Scientist: The starting design is a 91-residue minibinder against a bacterial GYD domain-containing protein.

Target sequence: MATYTLLTHLTPDAVKSPTDMIRLEQAVADRIRKDCPEVRWLSSYAILGPCDYLDLFEAPDEMAAAKVAAIVRSFGHARTETWTAVPWERFKLVVATAA

Starting binder sequence: SEEERAEEMFRILEEVLRERGIEYDRLSERSVMARFRTSRGNETRLLISVRNEEMPNLLIIAKARFEDRGEVAFVIASIGLEVTRRFEEAN

Structure prediction before any mutation:
């Protein structure tokens, strides 16, 4: 299992109303839950700034992480970036052995 | 000055939060932790910061349940739009 960060940028025309947005995001969540049972969701954030959503999850490999991103993009409302991440506690072990 | 403009935006942010009945605690000179409840009943905390650049702007970070993130995104965008509108009218 590795940690992945998914950044989402909603397209300008993705949202026609608050109600439509809520329905859309529920559909995305339901689809990920159904189709990606191997993924462990860690946290989600709504952001005003460099992106619209920031999500953290664990997945067994990059193919599973790519599937999450593909599902989000398949709704046609967003573009995404996927980053791998090393949790700080694990990163501290790397630094300690490199000294 | 950049400092004076950032202070003005922060005062406007506080006014907007109070007018909307959004409770908050100050964390620093330019940041607050605000709280509201989503339509699903979950409490969401907003870290709101005024960044001090040539023109001040807002950064809002809200941890949310996955299924709430769309509603939370609308709330934070609404706050950002109103604060920005008032700031531009005053300057």
């Amino acid at each position: 299992m590795a940690t992945y960060t998914l950044l989402t940028h909603l397209t300008p025309d993705a949202v026609k109303s608050p109600t439509d947005m809520i329905r859309l995001e529920q559909a995305v969540a339901d689809r990920i839950r159904k189709d990606c049972p191997e993924v462990r969701w860690l946290s989600s954030y709504a952001i005003l700034g460099p992106c619209d959503y920031l999500d953290l999850f664990e997945a067994p490999d990059e193919m599973a992480a790519a599937k999450v991103a593909a599902i989000v993009r398949s709704f046609g409302h967003a573009r995404t970036e996927t980053w791998t991440a090393v949790p700080w506690e694990r990163f501290k072990l790397v630094v300690a052995t490199a000294a | 000055s950049e400092e004076e403009r950032a202070e003005e935006m922060f005062r406007i942010l506080e006014e907007v939060l109070r007018e909307r009945g959004i409770e908050y605690d100050r964390l620093s000179e330019r940041s607050v932790m605000a709280r509201f409840r989503t339509s699903r009943g979950n409490e969401t905390r907003l870290l709101i910061s005024v960044r001090n650049e040539e023109m001040p702007n807002l950064l809002i970070i809200a941890k949310a349940r996955f299924e709430d993130r769309g509603e939370v995104a609308f709330v934070i965008a609404s706050i950002g739009l109103e604060v920005t509108r008032r700031f531009e009218e005053a300057n």

How does the binder sit?

Colleague: Its fourth strand and the following loop pair with a target strand: binder I60, A62 and A64 make backbone hydrogen bonds to target L48, A46 and S44. The binder's second helix lies alongside, placing F66 and F74 on largely nonpolar patches, while its R69 forms salt bridges with target E25 and D55. These structures, like every gain, loss or unchanged result, are computed estimates rather than measurements. Each variant is built on and compared with the template, the best design so far.

Scientist: What does R69E do in the second helix?

Colleague: Predicted binding is far weaker. Binder R69 lies against target Y53 and pairs with the acidic E25 and D55, whereas the variant has no reliable docking position. Glutamate probably turns that attraction into repulsion.

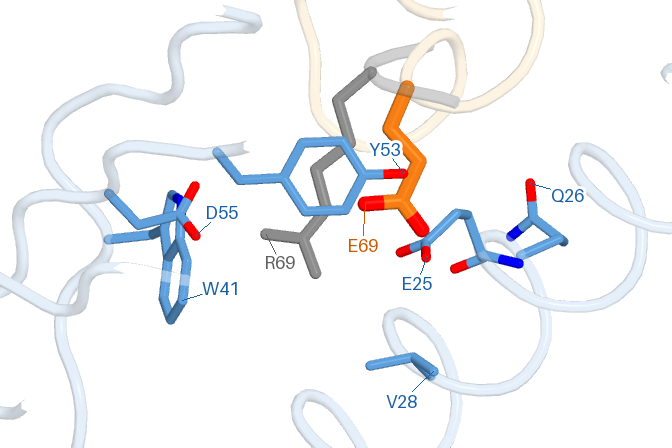
R69E laid onto the template's pose, with the old side chain gray, the new one orange, and target residues including E25, Y53 and D55 blue. Only one of the repeated predictions is pictured each time, with dashes for its possible hydrogen bonds; the description keeps to bonds found in a majority of the models.

Scientist: And A62W, A64N and E67Q, running from the strand into the helix?

Colleague: They bring a large predicted loss. Both binder alanines belong to the backbone pairing, while E67 only grazes target Q26 and R33. The variant cannot be placed with confidence. Tryptophan may be too bulky for the paired strands, though these swaps aren't separated.

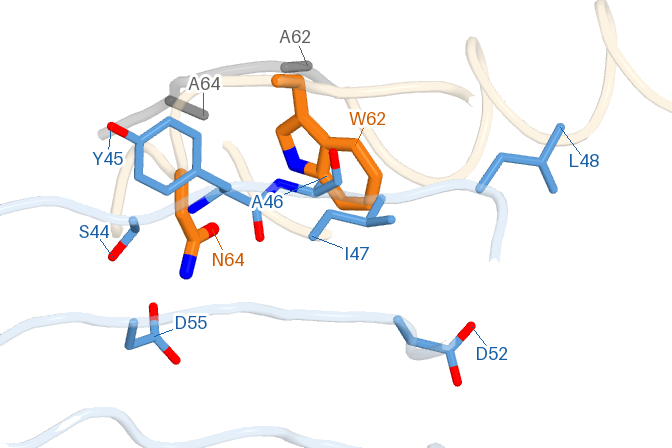
A62W and A64N laid onto the template's pose, beside target S44, Y45 and A46.

Scientist: What about A64L alone, in the loop?

Colleague: Predicted binding is weaker. Leucine keeps the backbone bond to target S44 and adds packing against S44, Y45 and A46, but binder V72 loses its contact with target A46. The longer side chain may crowd the binder's own helix away.

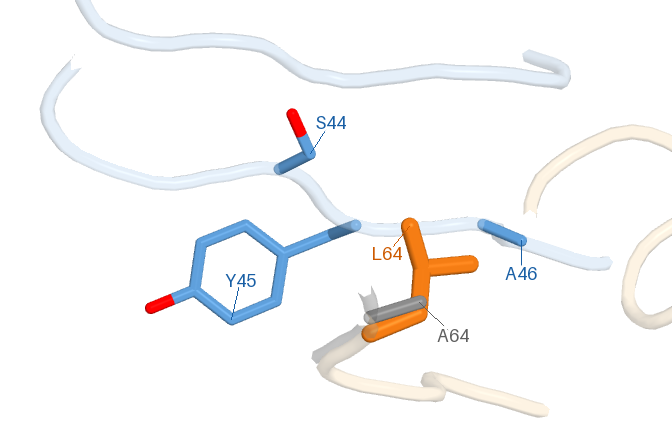
A64L with target S44, Y45 and A46.

Scientist: And A64V at the same spot?

Colleague: That gives a predicted gain and becomes the template. Valine retains the backbone bond and rests against target S44 and Y45, without costing binder V72 its contact. It seems to fill space that alanine leaves empty, while stopping short of leucine's reach.

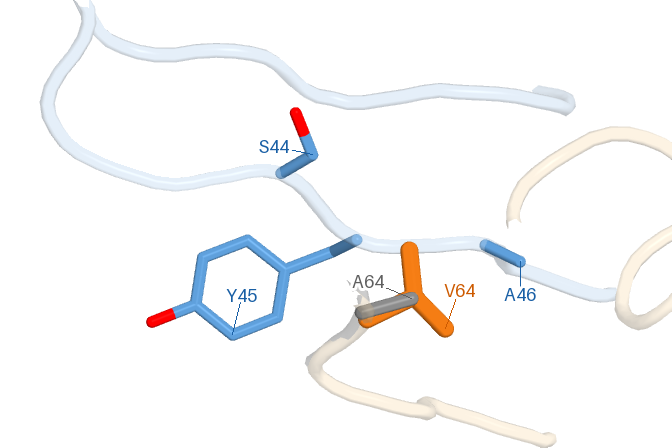
A64V with target S44, Y45 and A46.

Scientist: How does I60L fare, in the fourth strand?

Colleague: The predicted loss is large. Either residue hydrogen-bonds through its backbone to target L48 and packs against it, and binder I61 even gains contact with target I47. The contacts don't explain this result. Isoleucine's branch near the backbone generally suits strands, which might matter here.

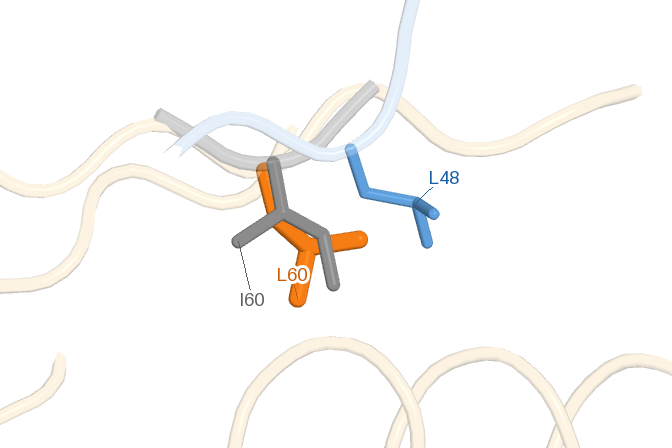
I60L beside target L48.

Scientist: What about I61L, next door?

Colleague: Binding is predicted to weaken. Binder I61 only brushes target Y45 and A46, while leucine settles against Y45 and I47. Added contact is therefore no guarantee of improvement. Strand preference is again a possible reason, but the contacts offer none.

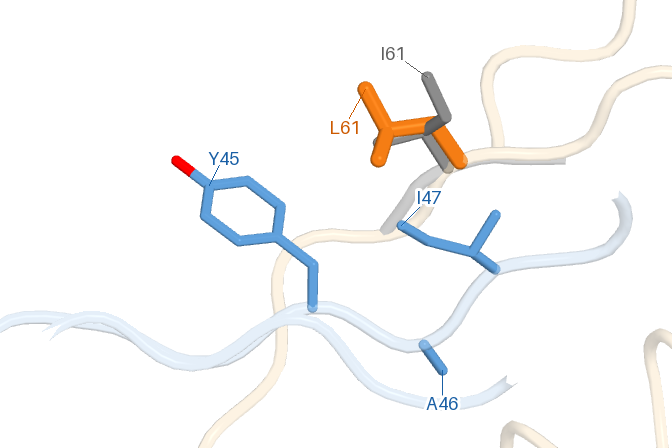
I61L with target Y45, A46 and I47.

Scientist: Suppose L59R in the strand joins E71D and A73L in the helix?

Colleague: Together they make predicted binding much weaker. Binder position 59 stays at the fringe of the interface, and D71 keeps the contact with target I22. Leucine at 73 extends alanine's packing on target Y53 to L10 and D52. Nothing there clearly explains the loss, and no single swap can be blamed.

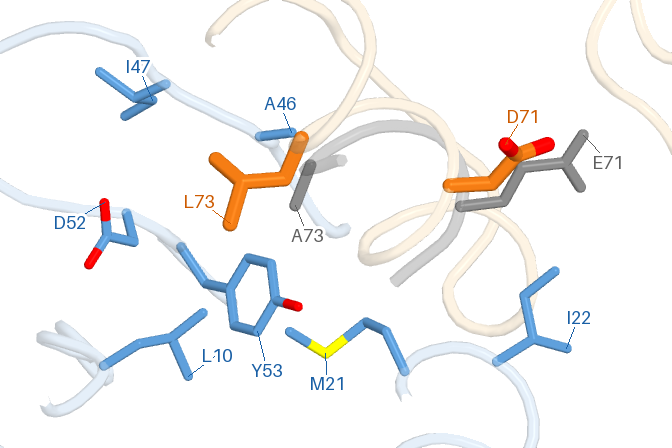
A73L and E71D with target residues including L10, I22, D52 and Y53.

Scientist: What happens with L59I, E71D and F74L?

Colleague: Another large predicted loss. Binder positions 59 and 71 change little in their contacts. In the helix, F74 covers target V15, S17 and P18, while leucine shifts to P18, M21 and I22. Binder F66 and R69 also lose packing on target V28 and E25, respectively. The aromatic ring may help seat the helix, although E71D is shared with the previous variant and could contribute.

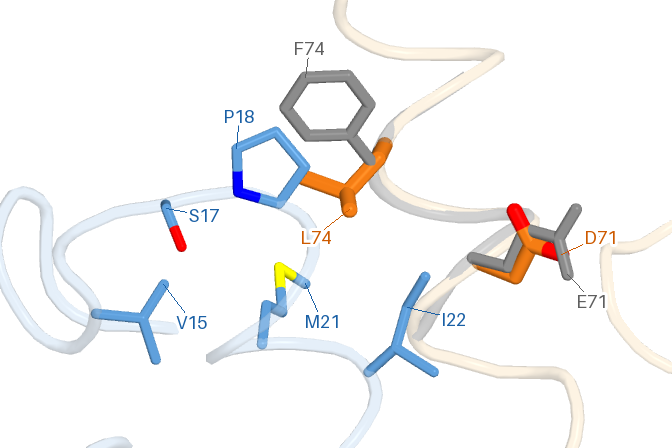
F74L and E71D with target V15, S17, P18, M21 and I22.

Scientist: And L58I, V64A and F74M?

Colleague: Predicted binding is weaker. In the strand, isoleucine at 58 scarcely reaches target L48, which leucine packs against. Alanine at 64 gives up valine's packing, and methionine at 74 meets target P18 and M21 but leaves V15 and S17. Binder F66 and R69 lose the same packing as in the previous variant. Undoing A64V probably accounts for part of the loss.

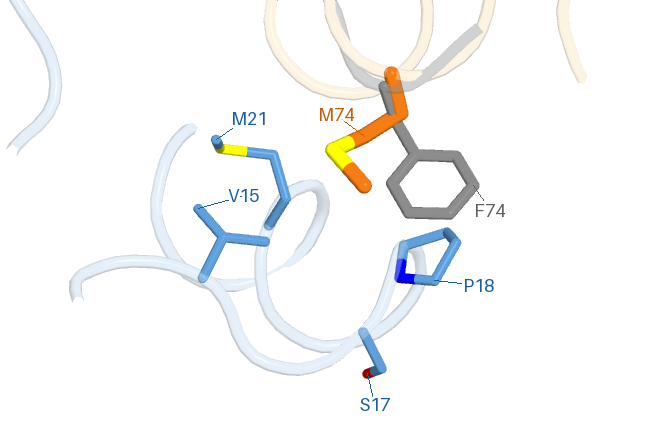
F74M with target V15, S17, P18 and M21.

Scientist: Further along the helix, what do I76L, A77K and E89A do?

Colleague: Predicted binding is stronger, and all three enter the template. Binder L76 covers target A46, I47 and L48, as isoleucine does. Where A77 hardly meets target L48, lysine forms a salt bridge with target D52. Binder position 89 has no lasting contact either way. The new charge pair is the likeliest contributor, though it isn't isolated.

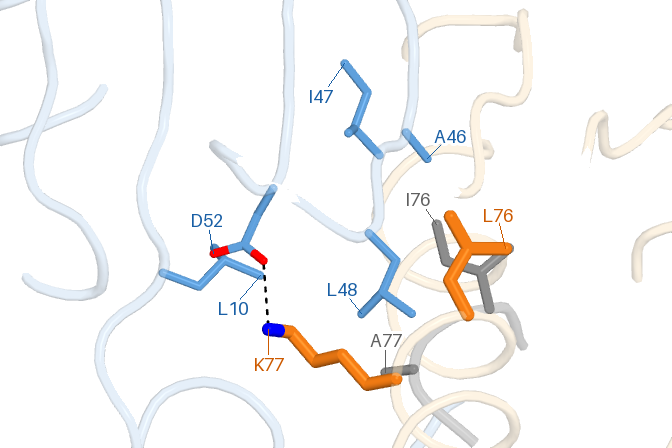
I76L and A77K with target L10, A46, I47, L48 and D52.

Scientist: Back in the loop, what about V64S?

Colleague: It's a predicted loss. Serine preserves the backbone bond to target S44 but drops the packing on S44 and Y45, and binder A73 loses contact with target Y53. A small polar group apparently cannot replace valine's nonpolar bulk.

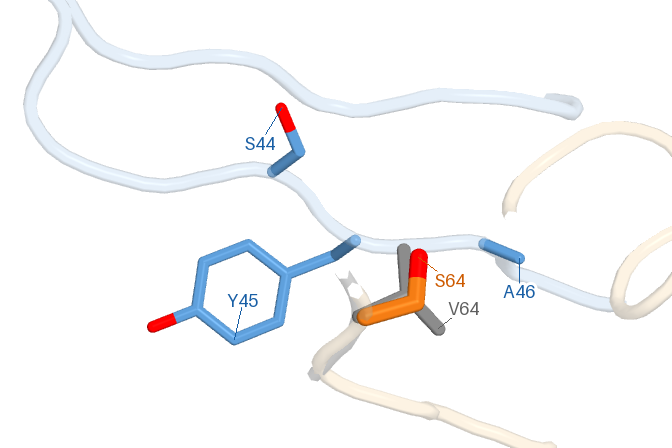
V64S with target S44, Y45 and A46.

Scientist: How do A62F, R69L and F74L come out?

Colleague: Far weaker in predicted binding, with no dependable placement on the target. Leucine at 69 cannot form arginine's salt bridges to target E25 and D55. Meanwhile, the binder gains a ring where it pairs with target A46 and loses one beside target P18. Any of these could hurt.

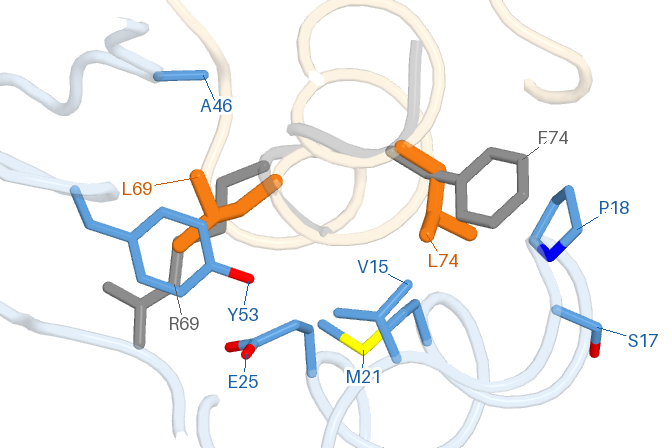
R69L and F74L laid onto the template's pose, near target V15, P18, E25 and Y53.

Scientist: What does S39R do, in another binder loop?

Colleague: Predicted binding is essentially unchanged, so the template keeps serine. S39 only skims target I22, while arginine lies against it and hydrogen-bonds to target T19. The cost of ordering a long, flexible side chain may offset those additions.

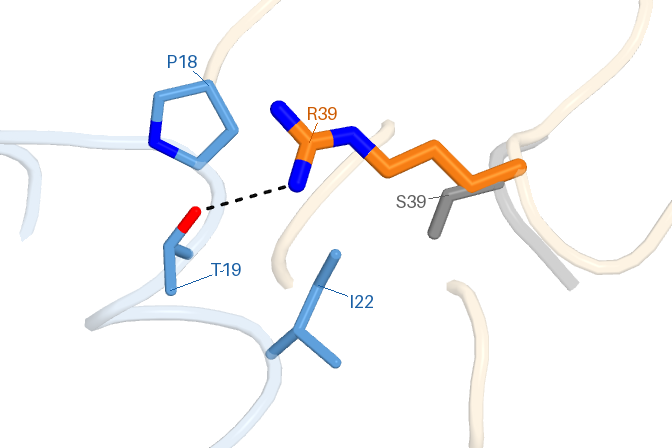
S39R with target P18, T19 and I22.

Scientist: And E67L, R69K and A73L, all in the second helix?

Colleague: This variant gives a predicted gain and takes over as the template. Binder position 67 trades a salt bridge with target R33 for packing on Q26. Lysine at 69 keeps the bridge to target D55 and the packing on E25 and Y53, but not the E25 bridge. Leucine at 73 reaches beyond target Y53 to L10 and D52. Broader packing with the positive charge retained may explain the gain. Still, A73L also appears in an earlier losing combination, so no swap earns the credit alone.

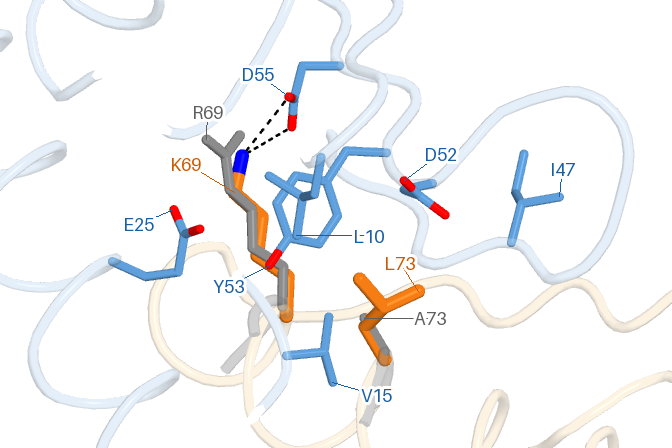
R69K and A73L with target residues including L10, E25, D52, Y53 and D55.

Scientist: What follows from I60T, I61L and K69Y?

Colleague: Predicted binding falls sharply, and the binding position becomes uncertain. Threonine offers less nonpolar surface where binder I60 meets target L48, and tyrosine lacks the charge to pair with target D55. I61L is already unfavorable alone in an earlier template, so the loss may have several sources.

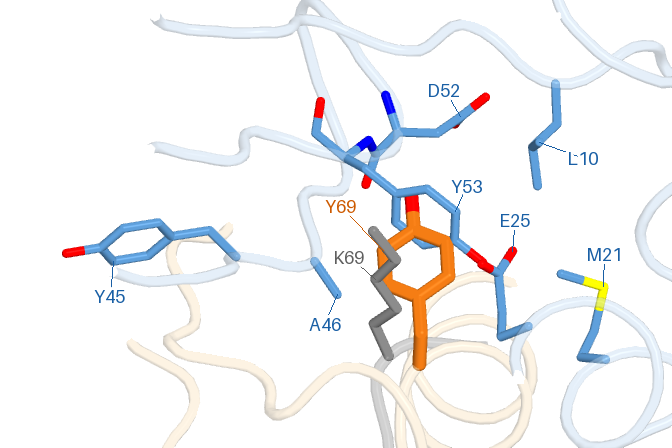
K69Y laid onto the template's pose, near target E25, D52 and Y53.

Scientist: What about A62K, F66L and K69E?

Colleague: A large predicted loss, with no trustworthy model of the complex. The swaps put a long, charged side chain into the strand pairing, remove the ring that rests on target A29, I32 and W41, and reverse the charge facing target D55. The reversal echoes R69E, but its share here is unknown.

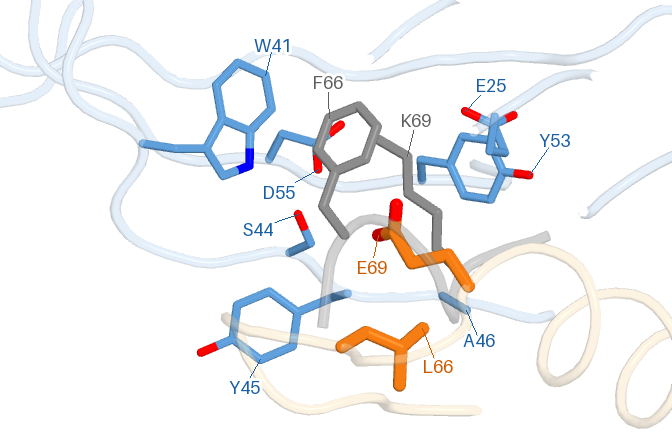
K69E and F66L laid onto the template's pose, near target E25, W41, Y53 and D55.

Scientist: And L59Y, A62L and F66G?

Colleague: Binding is predicted to be much weaker, again without a settled placement. Binder L59 is only marginally in contact, but A62 pairs with target A46, where leucine may crowd the strands. Glycine at 66 removes the side chain lying on target A29, I32 and W41, and could loosen the helix too.

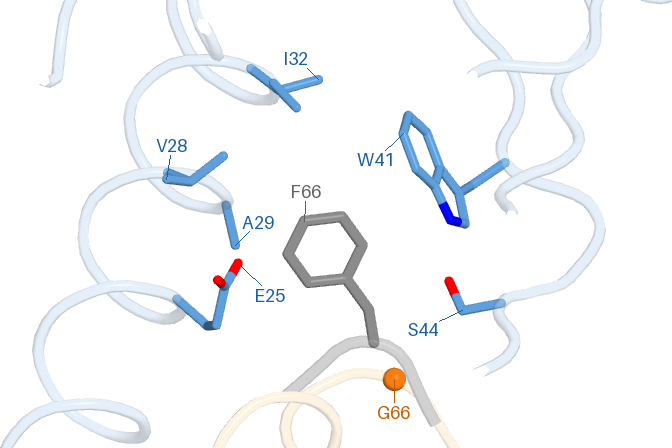
F66G laid onto the template's pose, near target V28, A29, I32 and W41.

Scientist: How about A62V, V64L and L73R?

Colleague: The predicted loss is large, and the variant's position on the target is unreliable. Enlarging binder residues 62 and 64 may strain the pairing with target A46 and S44. Arginine brings charge where binder L73 packs against target L10, D52 and Y53. Having an acid nearby may not repay burying that charge, though these effects can't be separated.

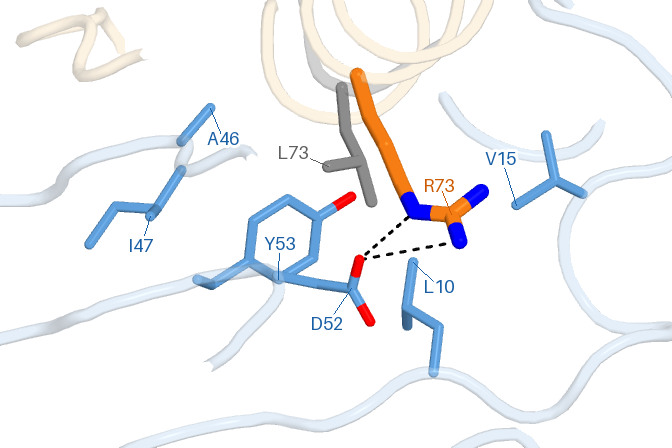
L73R with target residues including L10, D52 and Y53.

Scientist: What do G70F, L76F and K77E do in the helix?

Colleague: They weaken predicted binding greatly. Binder G70 makes only glancing contact, while phenylalanine presses on target L10, A14, V15, P18 and M21 and adds a backbone hydrogen bond to Y53. Binder F76 keeps leucine's partners, but E77 puts a like charge beside target D52, replacing the salt bridge. Binder I61 gains contact with target I47, while binder K69 and F74 lose target E25 and S17, respectively. Crowding and repulsion plausibly outweigh the added packing.

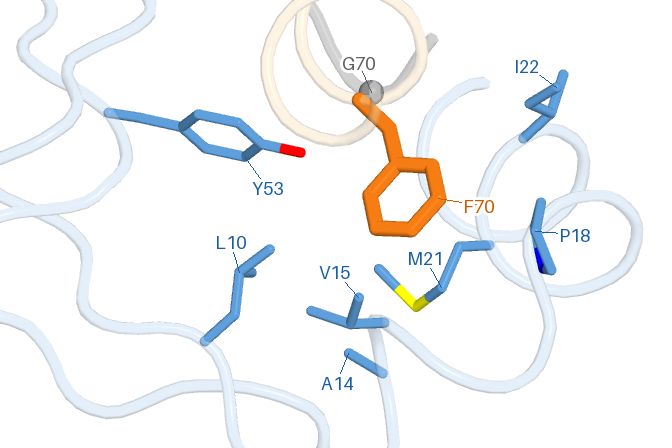
G70F with target residues including L10, A14, V15, P18, M21 and Y53.

Scientist: Which design is best overall?

Colleague: The one carrying A64V, E67L, R69K, A73L, I76L, A77K and E89A. Its predicted binding is far stronger than the starting design's, and its interface is modelled with confidence.

Final binder sequence: SEEERAEEMFRILEEVLRERGIEYDRLSERSVMARFRTSRGNETRLLISVRNEEMPNLLIIAKVRFLDKGEVLFVLKSIGLEVTRRFEAAN

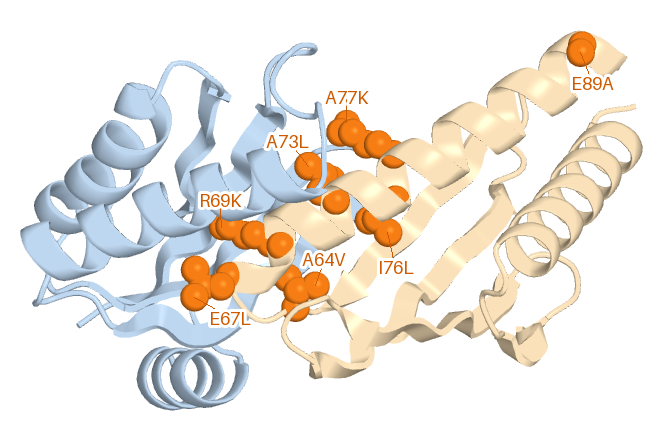
The whole final complex, with the target pale blue, the binder pale orange, and side chains that differ from the start as orange spheres.

Scientist: So what does this target want from a binder?

Colleague: The predictions favor backbone pairing with target S44, A46 and L48, with a helix packed alongside. On the binder's strand and loop, they favor isoleucine over leucine at 60 and 61, and valine over alanine, serine or leucine at 64. Alanine looks safest at 62, although its larger replacements all come with other swaps.

On the binder's helix, the favored design has aromatic rings at 66 and 74, leucines at 67, 73 and 76, and glycine at 70. Positive side chains at 69 and 77 meet target D55 and D52. Most of that helix evidence comes from combined swaps, so it supports the set more than each member. The predictions argue against acidic residues facing those aspartates, giving up the aromatic rings, or adding bulk merely to touch more of the target.